Researcher: The target is an ArsR/SmtB family transcription factor from Alphaproteobacteria, and the binder is a nanobody.

Target sequence: MRTPNHLVRELEADARAAADLLRVLANEHRLLVLCALRTGELSVGQLAERVGLSQSALSQHLARLRSDRIVSTRRQGQTIFYGIADPDALSLVEALAGVMQRRREGR

Starting nanobody: QVQLQESGGGLVQAGGSLRLSCAASGSISSIYGMGWYRQAPGKQRELVAVIYRGRTIYADSVKGRFTISRDNAKNTVYLQMDSLRPEDTAVYYCNAIIEDPDLTTYWGQGTQVTVSS

Predicted structure:
């Protein structure tokens, strides 16, 4: 199959975007946050409890997820709720859970 | 400000069907995505189905029974619910995520779905 140079440039851009998305998952706490948000919204307090972090430590991870547009936000009074907004991130978390289950079973 | 109006809820026997609709209105220039969540008594609000950036995601508990669709021209999202079960009983909430830097989310007031055995 013939591939013009502009298609190669598009594949290079896809690789960068894919790697950037995977870097989000390359942190234990951000992965746990995304796992916790998989089914619905949680407040910062609920997330901190689920992930086992102080709210200040969690805020750094949430800032990263907001900056990358991985999460959505909703304010209710003084409480902020987070949800997953990136369908590719959600799909990757699901796929990773499946891979890790198969690895456990093959050991 | 964004306002969401749900319709289509009600009482139905197990095995039956319902179709929910939700229209967004107000000061909207661009909608990132829309979806449906539900909240049963004593439980947290949970994802049912969403369309974000043209991608459709369903909760495992509703796959194969529920179908989400969106009419972008009308800023409206639909949820076709087939093969309903008593455990689907909940208040169903529509949401919309606005294309802004924070991906701000708005919710409707909810519509009750009750599935009798």

How does it sit?

Modeller: All structures and outcomes here are computational, with a predicted interface score standing in for any assay. Numbering is sequential along each chain, without an antibody scheme.

The nanobody's CDR3 runs along a target strand, where Leu103 and Thr105 form backbone hydrogen bonds with Thr73. Its Glu99 makes a salt bridge with target Arg69. In CDR2, Tyr52, Arg55 and Ile57 gather around target Pro87, while Arg53 and Arg55 face the acidic pair Asp86 and Asp88. Tyr32 of CDR1 meets target Ala85, and framework Trp107 rests against target Glu41 and Arg74.

Researcher: With that design as the reference, what about serine in place of Tyr32, phenylalanine in place of Tyr52 and serine in place of Arg53?

Modeller: The variant is inferior by the score. It has no reliable placement, so its contacts are unknown. The mutations remove the ring that meets target Ala85, the hydroxyl of Tyr52 and the charge that pairs with target Asp86 and Asp88. Their effects cannot be separated.

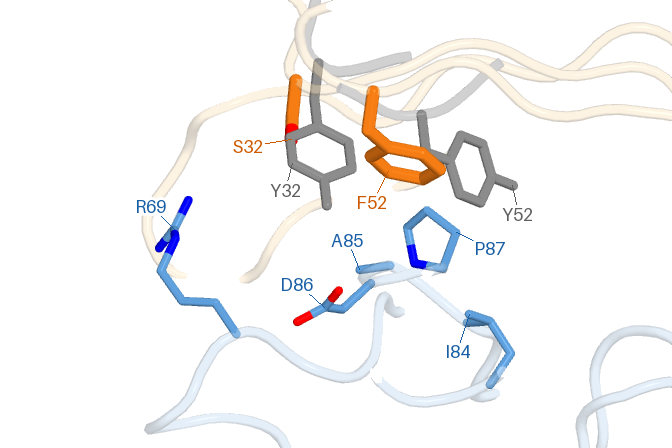
Phenylalanine in place of Tyr52 and serine in place of Tyr32 near target Arg69, Ala85 and Pro87, with old side chains gray, new ones orange and target residues blue. In every panel, a dashed line is a polar contact in that particular model; the discussion ignores those that don't recur across predictions.

Researcher: And phenylalanine in place of Tyr32, glutamate in place of Ile97 and alanine in place of Leu103?

Modeller: That is expected to be a much weaker binder, and its pose is uncertain. In the reference, Ile97 and Leu103 both lie against target Ser72. Charging one and shortening the other may undermine that nonpolar cover, though Tyr32 also loses its hydroxyl.

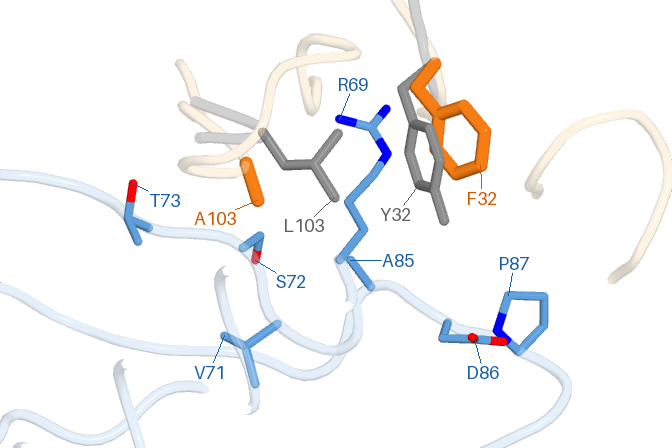
Alanine in place of Leu103 and phenylalanine in place of Tyr32, overlaid on the reference pose near target Ser72 and Ala85.

Researcher: What does glutamate in place of Asp100 do?

Modeller: It outperforms in silico and becomes the reference. Asp100 hydrogen-bonds through its backbone to target Arg69, whereas Glu100 has no lasting target contact. The pose shifts: Tyr32 moves from target Ala85 to Arg69, and Tyr52 leaves Ala85 to pack against and hydrogen-bond with Asp86. The benefit therefore seems indirect.

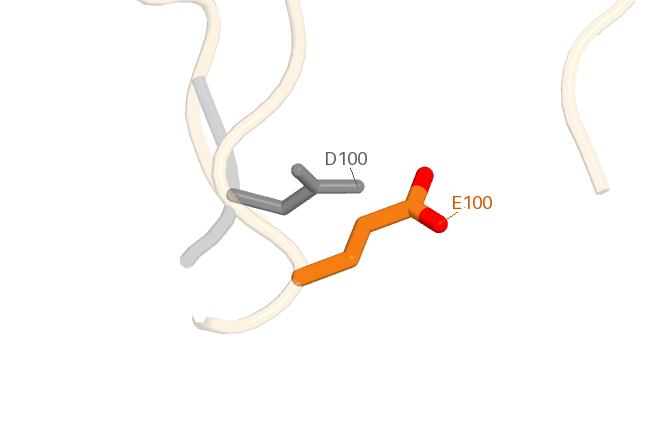
Glutamate in place of Asp100, with no target residue near enough to draw.

Researcher: How about methionine in place of Ile97?

Modeller: It is expected to hurt. Both side chains rest on target Ala85, but Glu99 stops packing against target Arg69. The contacts say little more about why.

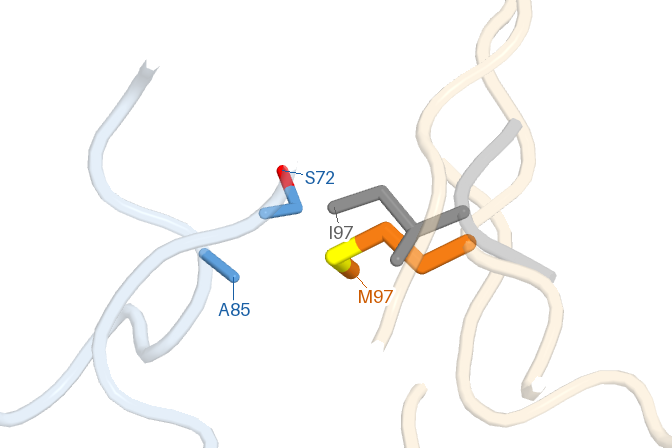
Methionine in place of Ile97, beside target Ser72 and Ala85.

Researcher: Histidine in place of Tyr52?

Modeller: The score is essentially level, so the reference stays. Histidine keeps the contact with target Pro87 but hydrogen-bonds to the Ala85 backbone instead of Asp86. Arg53 gains salt bridges with target Asp86 and Asp88, and Tyr32 returns to Ala85. These exchanges may cancel out.

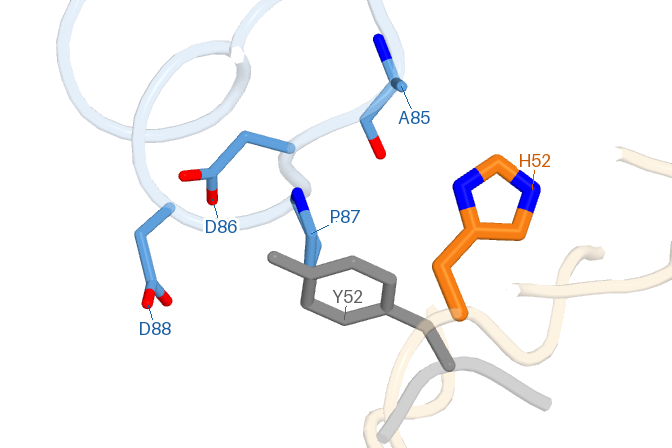
Histidine in place of Tyr52, near target Ala85, Asp86 and Pro87.

Researcher: Suppose we take alanine in place of Tyr52, aspartate in place of Glu99 and glycine in place of Pro101.

Modeller: This variant is superior by the score, and all three mutations carry forward. Ala52 gives up target Asp86 but still meets Pro87. Asp99 keeps the salt bridge with target Arg69, which Gly101, like the proline, only grazes. Arg55 gains packing on target Pro87 and Tyr37 on Gly40, while Asp102 loses its salt bridge with target Arg66. Less bulk and a more flexible CDR3 may let the nanobody settle better, but no single mutation can take the credit.

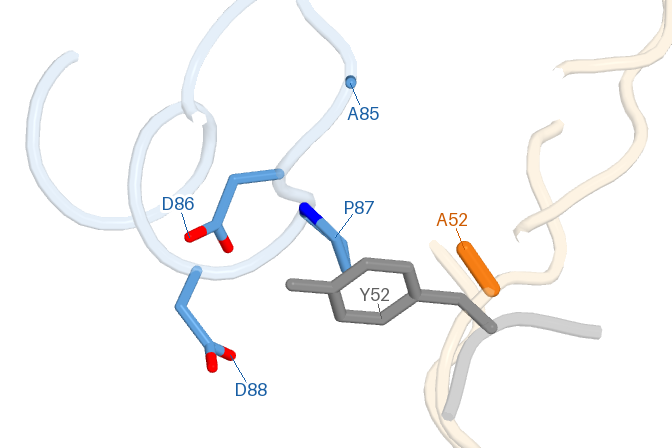
Alanine in place of Tyr52, near target Asp86 and Pro87.

Researcher: What about glycine in place of Ile57?

Modeller: It makes no real difference in silico and is not kept. Isoleucine lies against target Pro87 and Leu90, which glycine hardly reaches. Framework Leu47 picks up target Ile84 and Leu90, plus a backbone hydrogen bond with Arg38. That may offset the loss, along with Tyr32 leaving target Ala85 and Ile97 leaving Ser72.

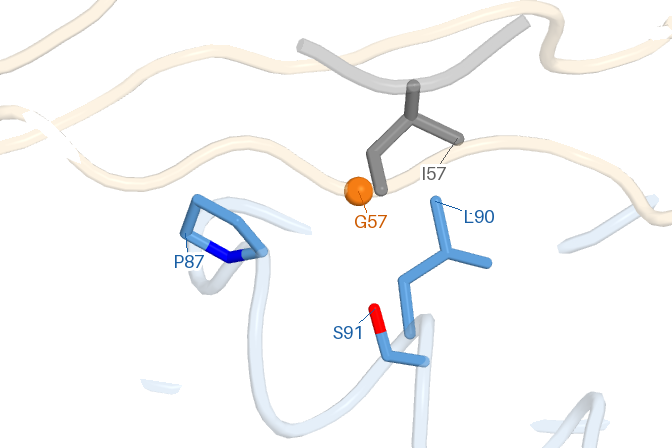
Glycine in place of Ile57, facing target Pro87, Leu90 and Ser91.

Researcher: Alanine in place of Thr105?

Modeller: The two are comparable by the score, and threonine stays. The hydrogen bond to target Ser72 disappears, but the backbone pairing with Thr73 survives. The hydroxyl appears dispensable here.

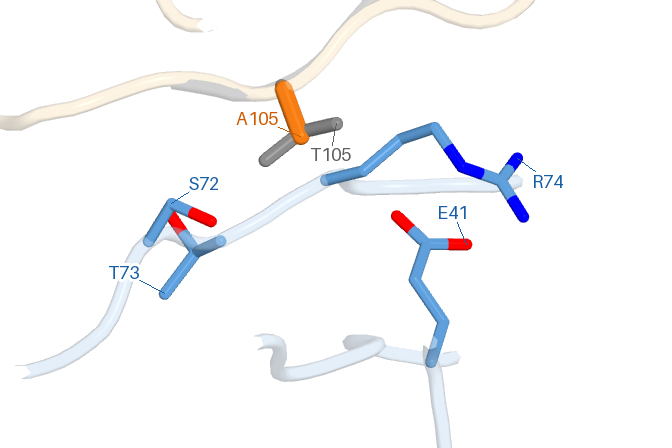
Alanine in place of Thr105, beside target Ser72 and Thr73.

Researcher: Now glycine in place of Ile57, methionine in place of Ile97 and alanine in place of Thr104, together?

Modeller: The combination is expected to be a stronger binder and becomes the reference. Gly57 again withdraws from target Pro87 and Leu90 as Leu47 gains Ile84 and Leu90. Met97 covers target Ser72 and Ala85 as isoleucine does, position 104 stays peripheral, and Tyr32 switches to target Arg69. Separately, Gly57 is neutral and Met97 is unfavorable in an earlier background, so the gain may come from Ala104 or from the mutations acting together.

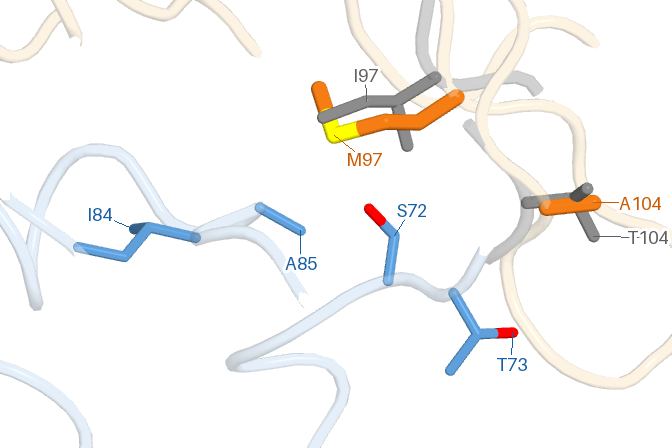
Methionine in place of Ile97 and alanine in place of Thr104, near target Ser72, Thr73 and Ala85.

Researcher: What happens with serine in place of Thr56, arginine in place of Tyr58 and phenylalanine in place of Leu103?

Modeller: It underperforms badly in silico. Positions 56 and 58 only skim the target before and after. Phe103 keeps leucine's contacts and adds target Val71 and Ala85, but Gly101 loses its backbone hydrogen bond to target Arg69, and Arg55 no longer packs on Pro87. The ring may disturb the fit, although the other mutations could be responsible.

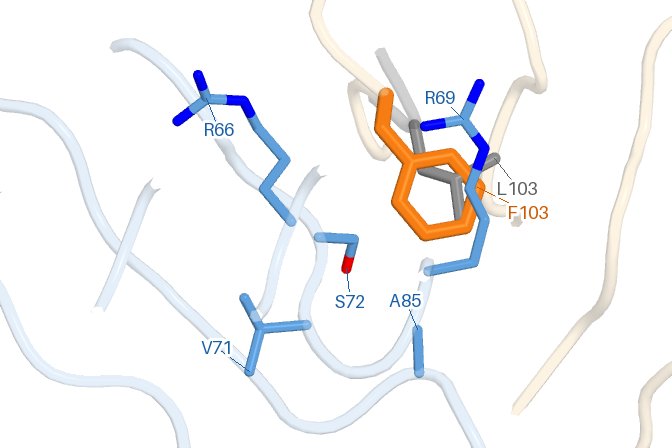
Phenylalanine in place of Leu103, among target Arg69, Val71, Ser72 and Ala85.

Researcher: And tyrosine in place of Ala52, phenylalanine in place of Thr56 and glutamine in place of Asp102?

Modeller: By the score, this is far inferior. Tyr52 extends beyond target Pro87 to Ala85, Asp86 and the Arg69 backbone. Gln102 gains a hydrogen bond to target Arg66, and Phe56 remains marginal. However, Tyr37 loses target Gly40, Leu47 loses Ile84 and Leu90, and Arg45 approaches the like-charged target Arg74. The new loop contacts seem to come at the framework's expense.

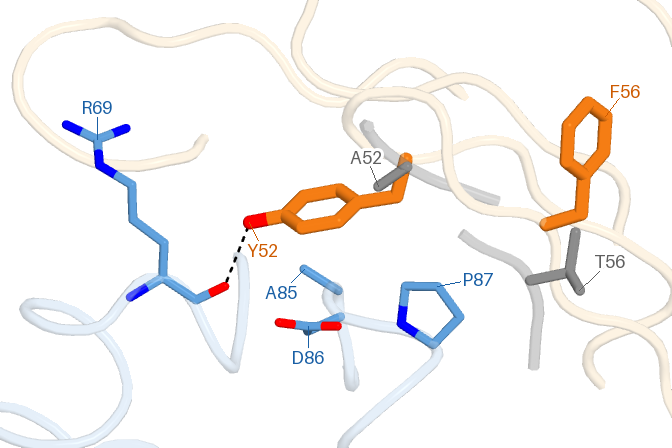
Tyrosine in place of Ala52 and phenylalanine in place of Thr56, near target Ala85, Asp86 and Pro87.

Researcher: Consider alanine in place of Gly57, glutamate in place of Asp99 and proline in place of Gly101.

Modeller: These are expected to hurt. Ala57 makes contact with target Pro87 and Leu90, while Leu47 loses Ile84. Glu99 holds the salt bridge with target Arg69 and adds packing, but Pro101 lacks glycine's backbone hydrogen bond to it. Either loss could matter.

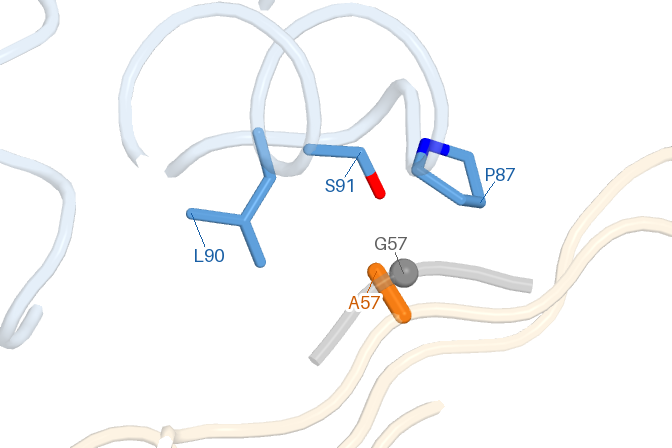
Alanine in place of Gly57, beside target Pro87 and Leu90.

Researcher: Glutamine in place of Ile51, asparagine in place of Leu103 and leucine in place of Thr105?

Modeller: The prediction is a much weaker binder, with no dependable pose. Ile51 is barely at the interface, but the other two positions pair with target Thr73. Making 103 polar and 105 bulkier may disrupt that pairing.

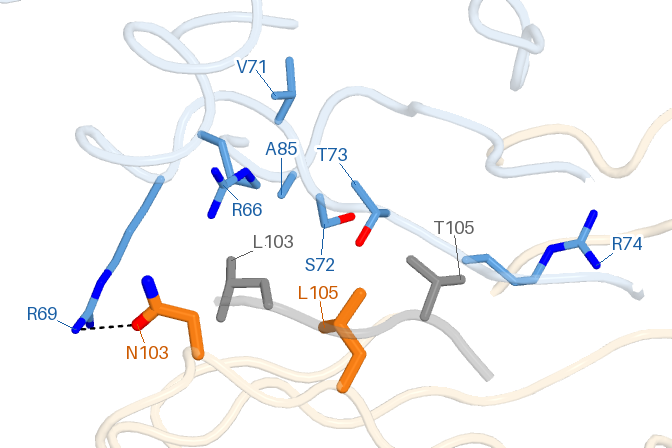
Asparagine in place of Leu103 and leucine in place of Thr105, near target Arg69, Ser72 and Thr73.

Researcher: What of serine in place of Ala52, alanine in place of Gly57 and proline in place of Gly101?

Modeller: It underperforms by a wide margin in silico, and its placement is unresolved. The mutations alter two positions facing target Pro87 and stiffen the loop by Arg69. Ala57 and Pro101 do less harm when accompanied by Glu99 instead, so a polar Ser52 against the proline ring is a suspect, though not isolated.

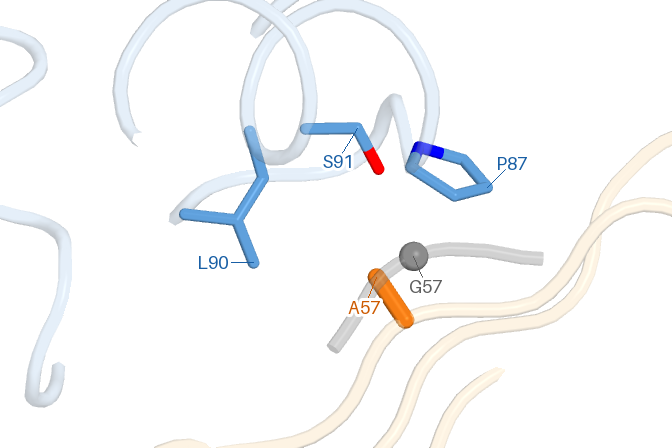
Alanine in place of Gly57, with target Pro87, Leu90 and Ser91.

Researcher: And just glutamate in place of Asp99?

Modeller: No meaningful change is expected, so aspartate stays. Glutamate keeps the salt bridge with target Arg69 and also packs against it, while Gly101 loses its hydrogen bond there. Either acid seems to suit this arginine.

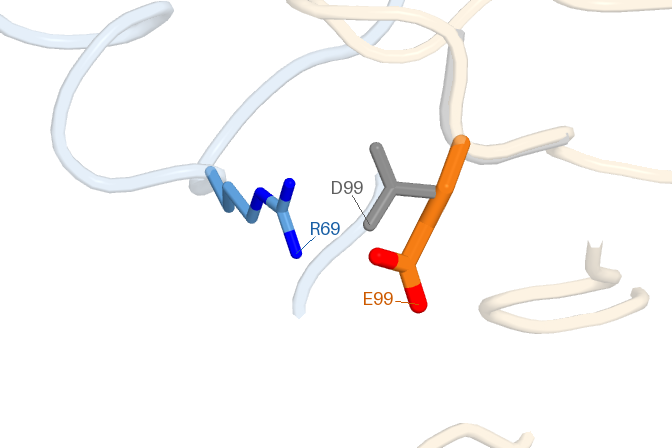
Glutamate in place of Asp99, beside target Arg69.

Researcher: How do glutamate in place of Gly57, alanine in place of Gly101 and alanine in place of Thr105 fare?

Modeller: They are markedly inferior by the score, and no trustworthy pose emerges. Ala105 is tolerated alone in an earlier reference, which points toward the glycine replacements. Glu57 would bring a charge to the nonpolar target Pro87 and Leu90, and Ala101 may restrict the backbone that bonds to Arg69.

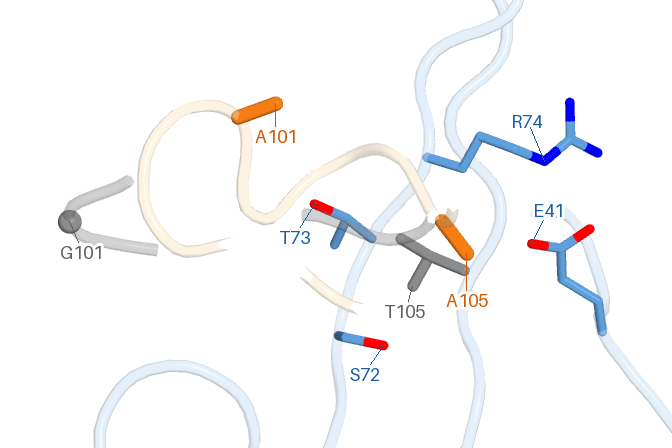
Alanine in place of Thr105 and of Gly101, superimposed on the reference pose near target Ser72, Thr73 and Arg74.

Researcher: Proline in place of Gly101, alanine in place of Leu103 and aspartate in place of Thr105?

Modeller: A weaker binder is expected. Pro101 meets target Ser67 instead of Arg69, and Ala103 gives up Arg69, Ser72 and Thr73 for a backbone hydrogen bond to Arg66. Asp105 keeps target Thr73 and forms a salt bridge with Arg66. Framework contacts also rearrange, with Trp107 losing target Glu41 and Leu47 losing Ile84. The new polar contacts apparently do not repay the lost packing.

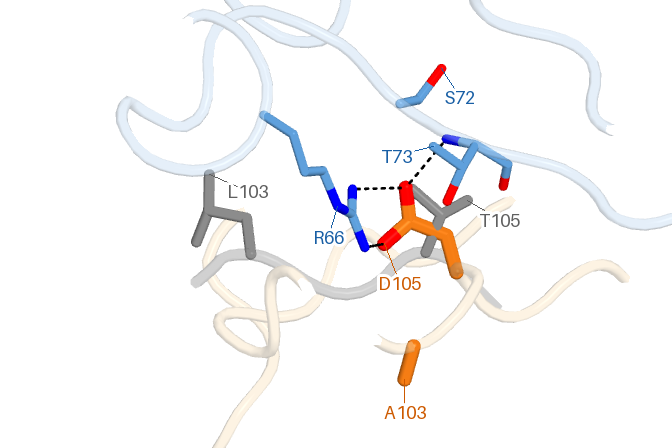
Aspartate in place of Thr105 and alanine in place of Leu103 near target Arg66, Ser72 and Thr73, with the old binder overlaid on the new pose.

Researcher: What about alanine in place of Gly57 by itself?

Modeller: It underperforms in silico. The methyl group reaches target Pro87 and Leu90, but Leu47 again loses Ile84. That trade may be unfavorable in this background. Size alone cannot explain it, since isoleucine matches glycine in an earlier reference.

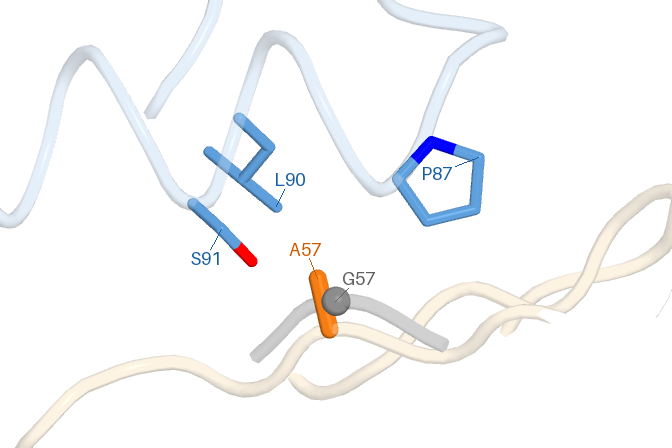
Alanine in place of Gly57, facing target Pro87, Leu90 and Ser91.

Researcher: Which design is best overall, and what does this target want?

Modeller: The best carries Ala52, Gly57, Met97, Asp99, Glu100, Gly101 and Ala104. It is far superior to the start by the score, with a confidently predicted interface.

Final nanobody: QVQLQESGGGLVQAGGSLRLSCAASGSISSIYGMGWYRQAPGKQRELVAVIARGRTGYADSVKGRFTISRDNAKNTVYLQMDSLRPEDTAVYYCNAMIDEGDLATYWGQGTQVTVSS

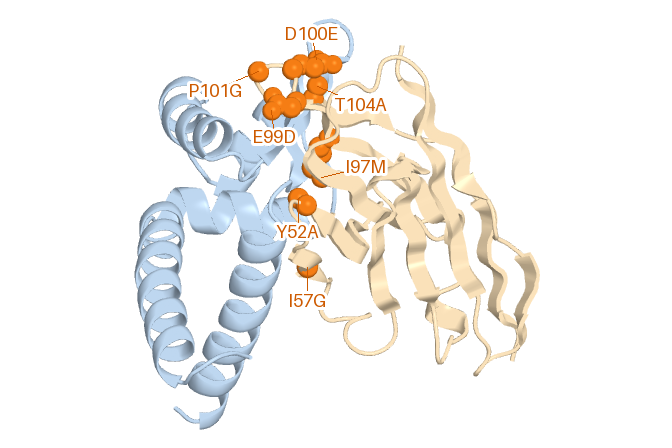
The whole final complex, with the target pale blue, the binder pale orange and side chains that differ from the start as orange spheres.

Modeller: The predictions favor a CDR3 that pairs with the backbone of target Thr73 through positions 103 and 105. Leucine suits 103, although its replacements appear only in combinations, and threonine or alanine serves at 105. Target Arg69 takes either acid at 99, with a flexible glycine nearby at 101. Glutamate is preferred to aspartate at 100, apparently through the pose.

Around target Pro87, the favored arrangement has a small Ala52 and Gly57, with Arg53 and Arg55 pairing with target Asp86 and Asp88. The framework shares the interface: Leu47 covers target Ile84 and Leu90, Tyr37 meets Gly40, and Trp107 lies on Glu41 and Arg74.

In this background, the predictions argue against alanine at 57 and, less directly, against charge there, replacing Leu103 or stiffening position 101. Above all, they disfavor extra loop contacts that cost the framework its packing.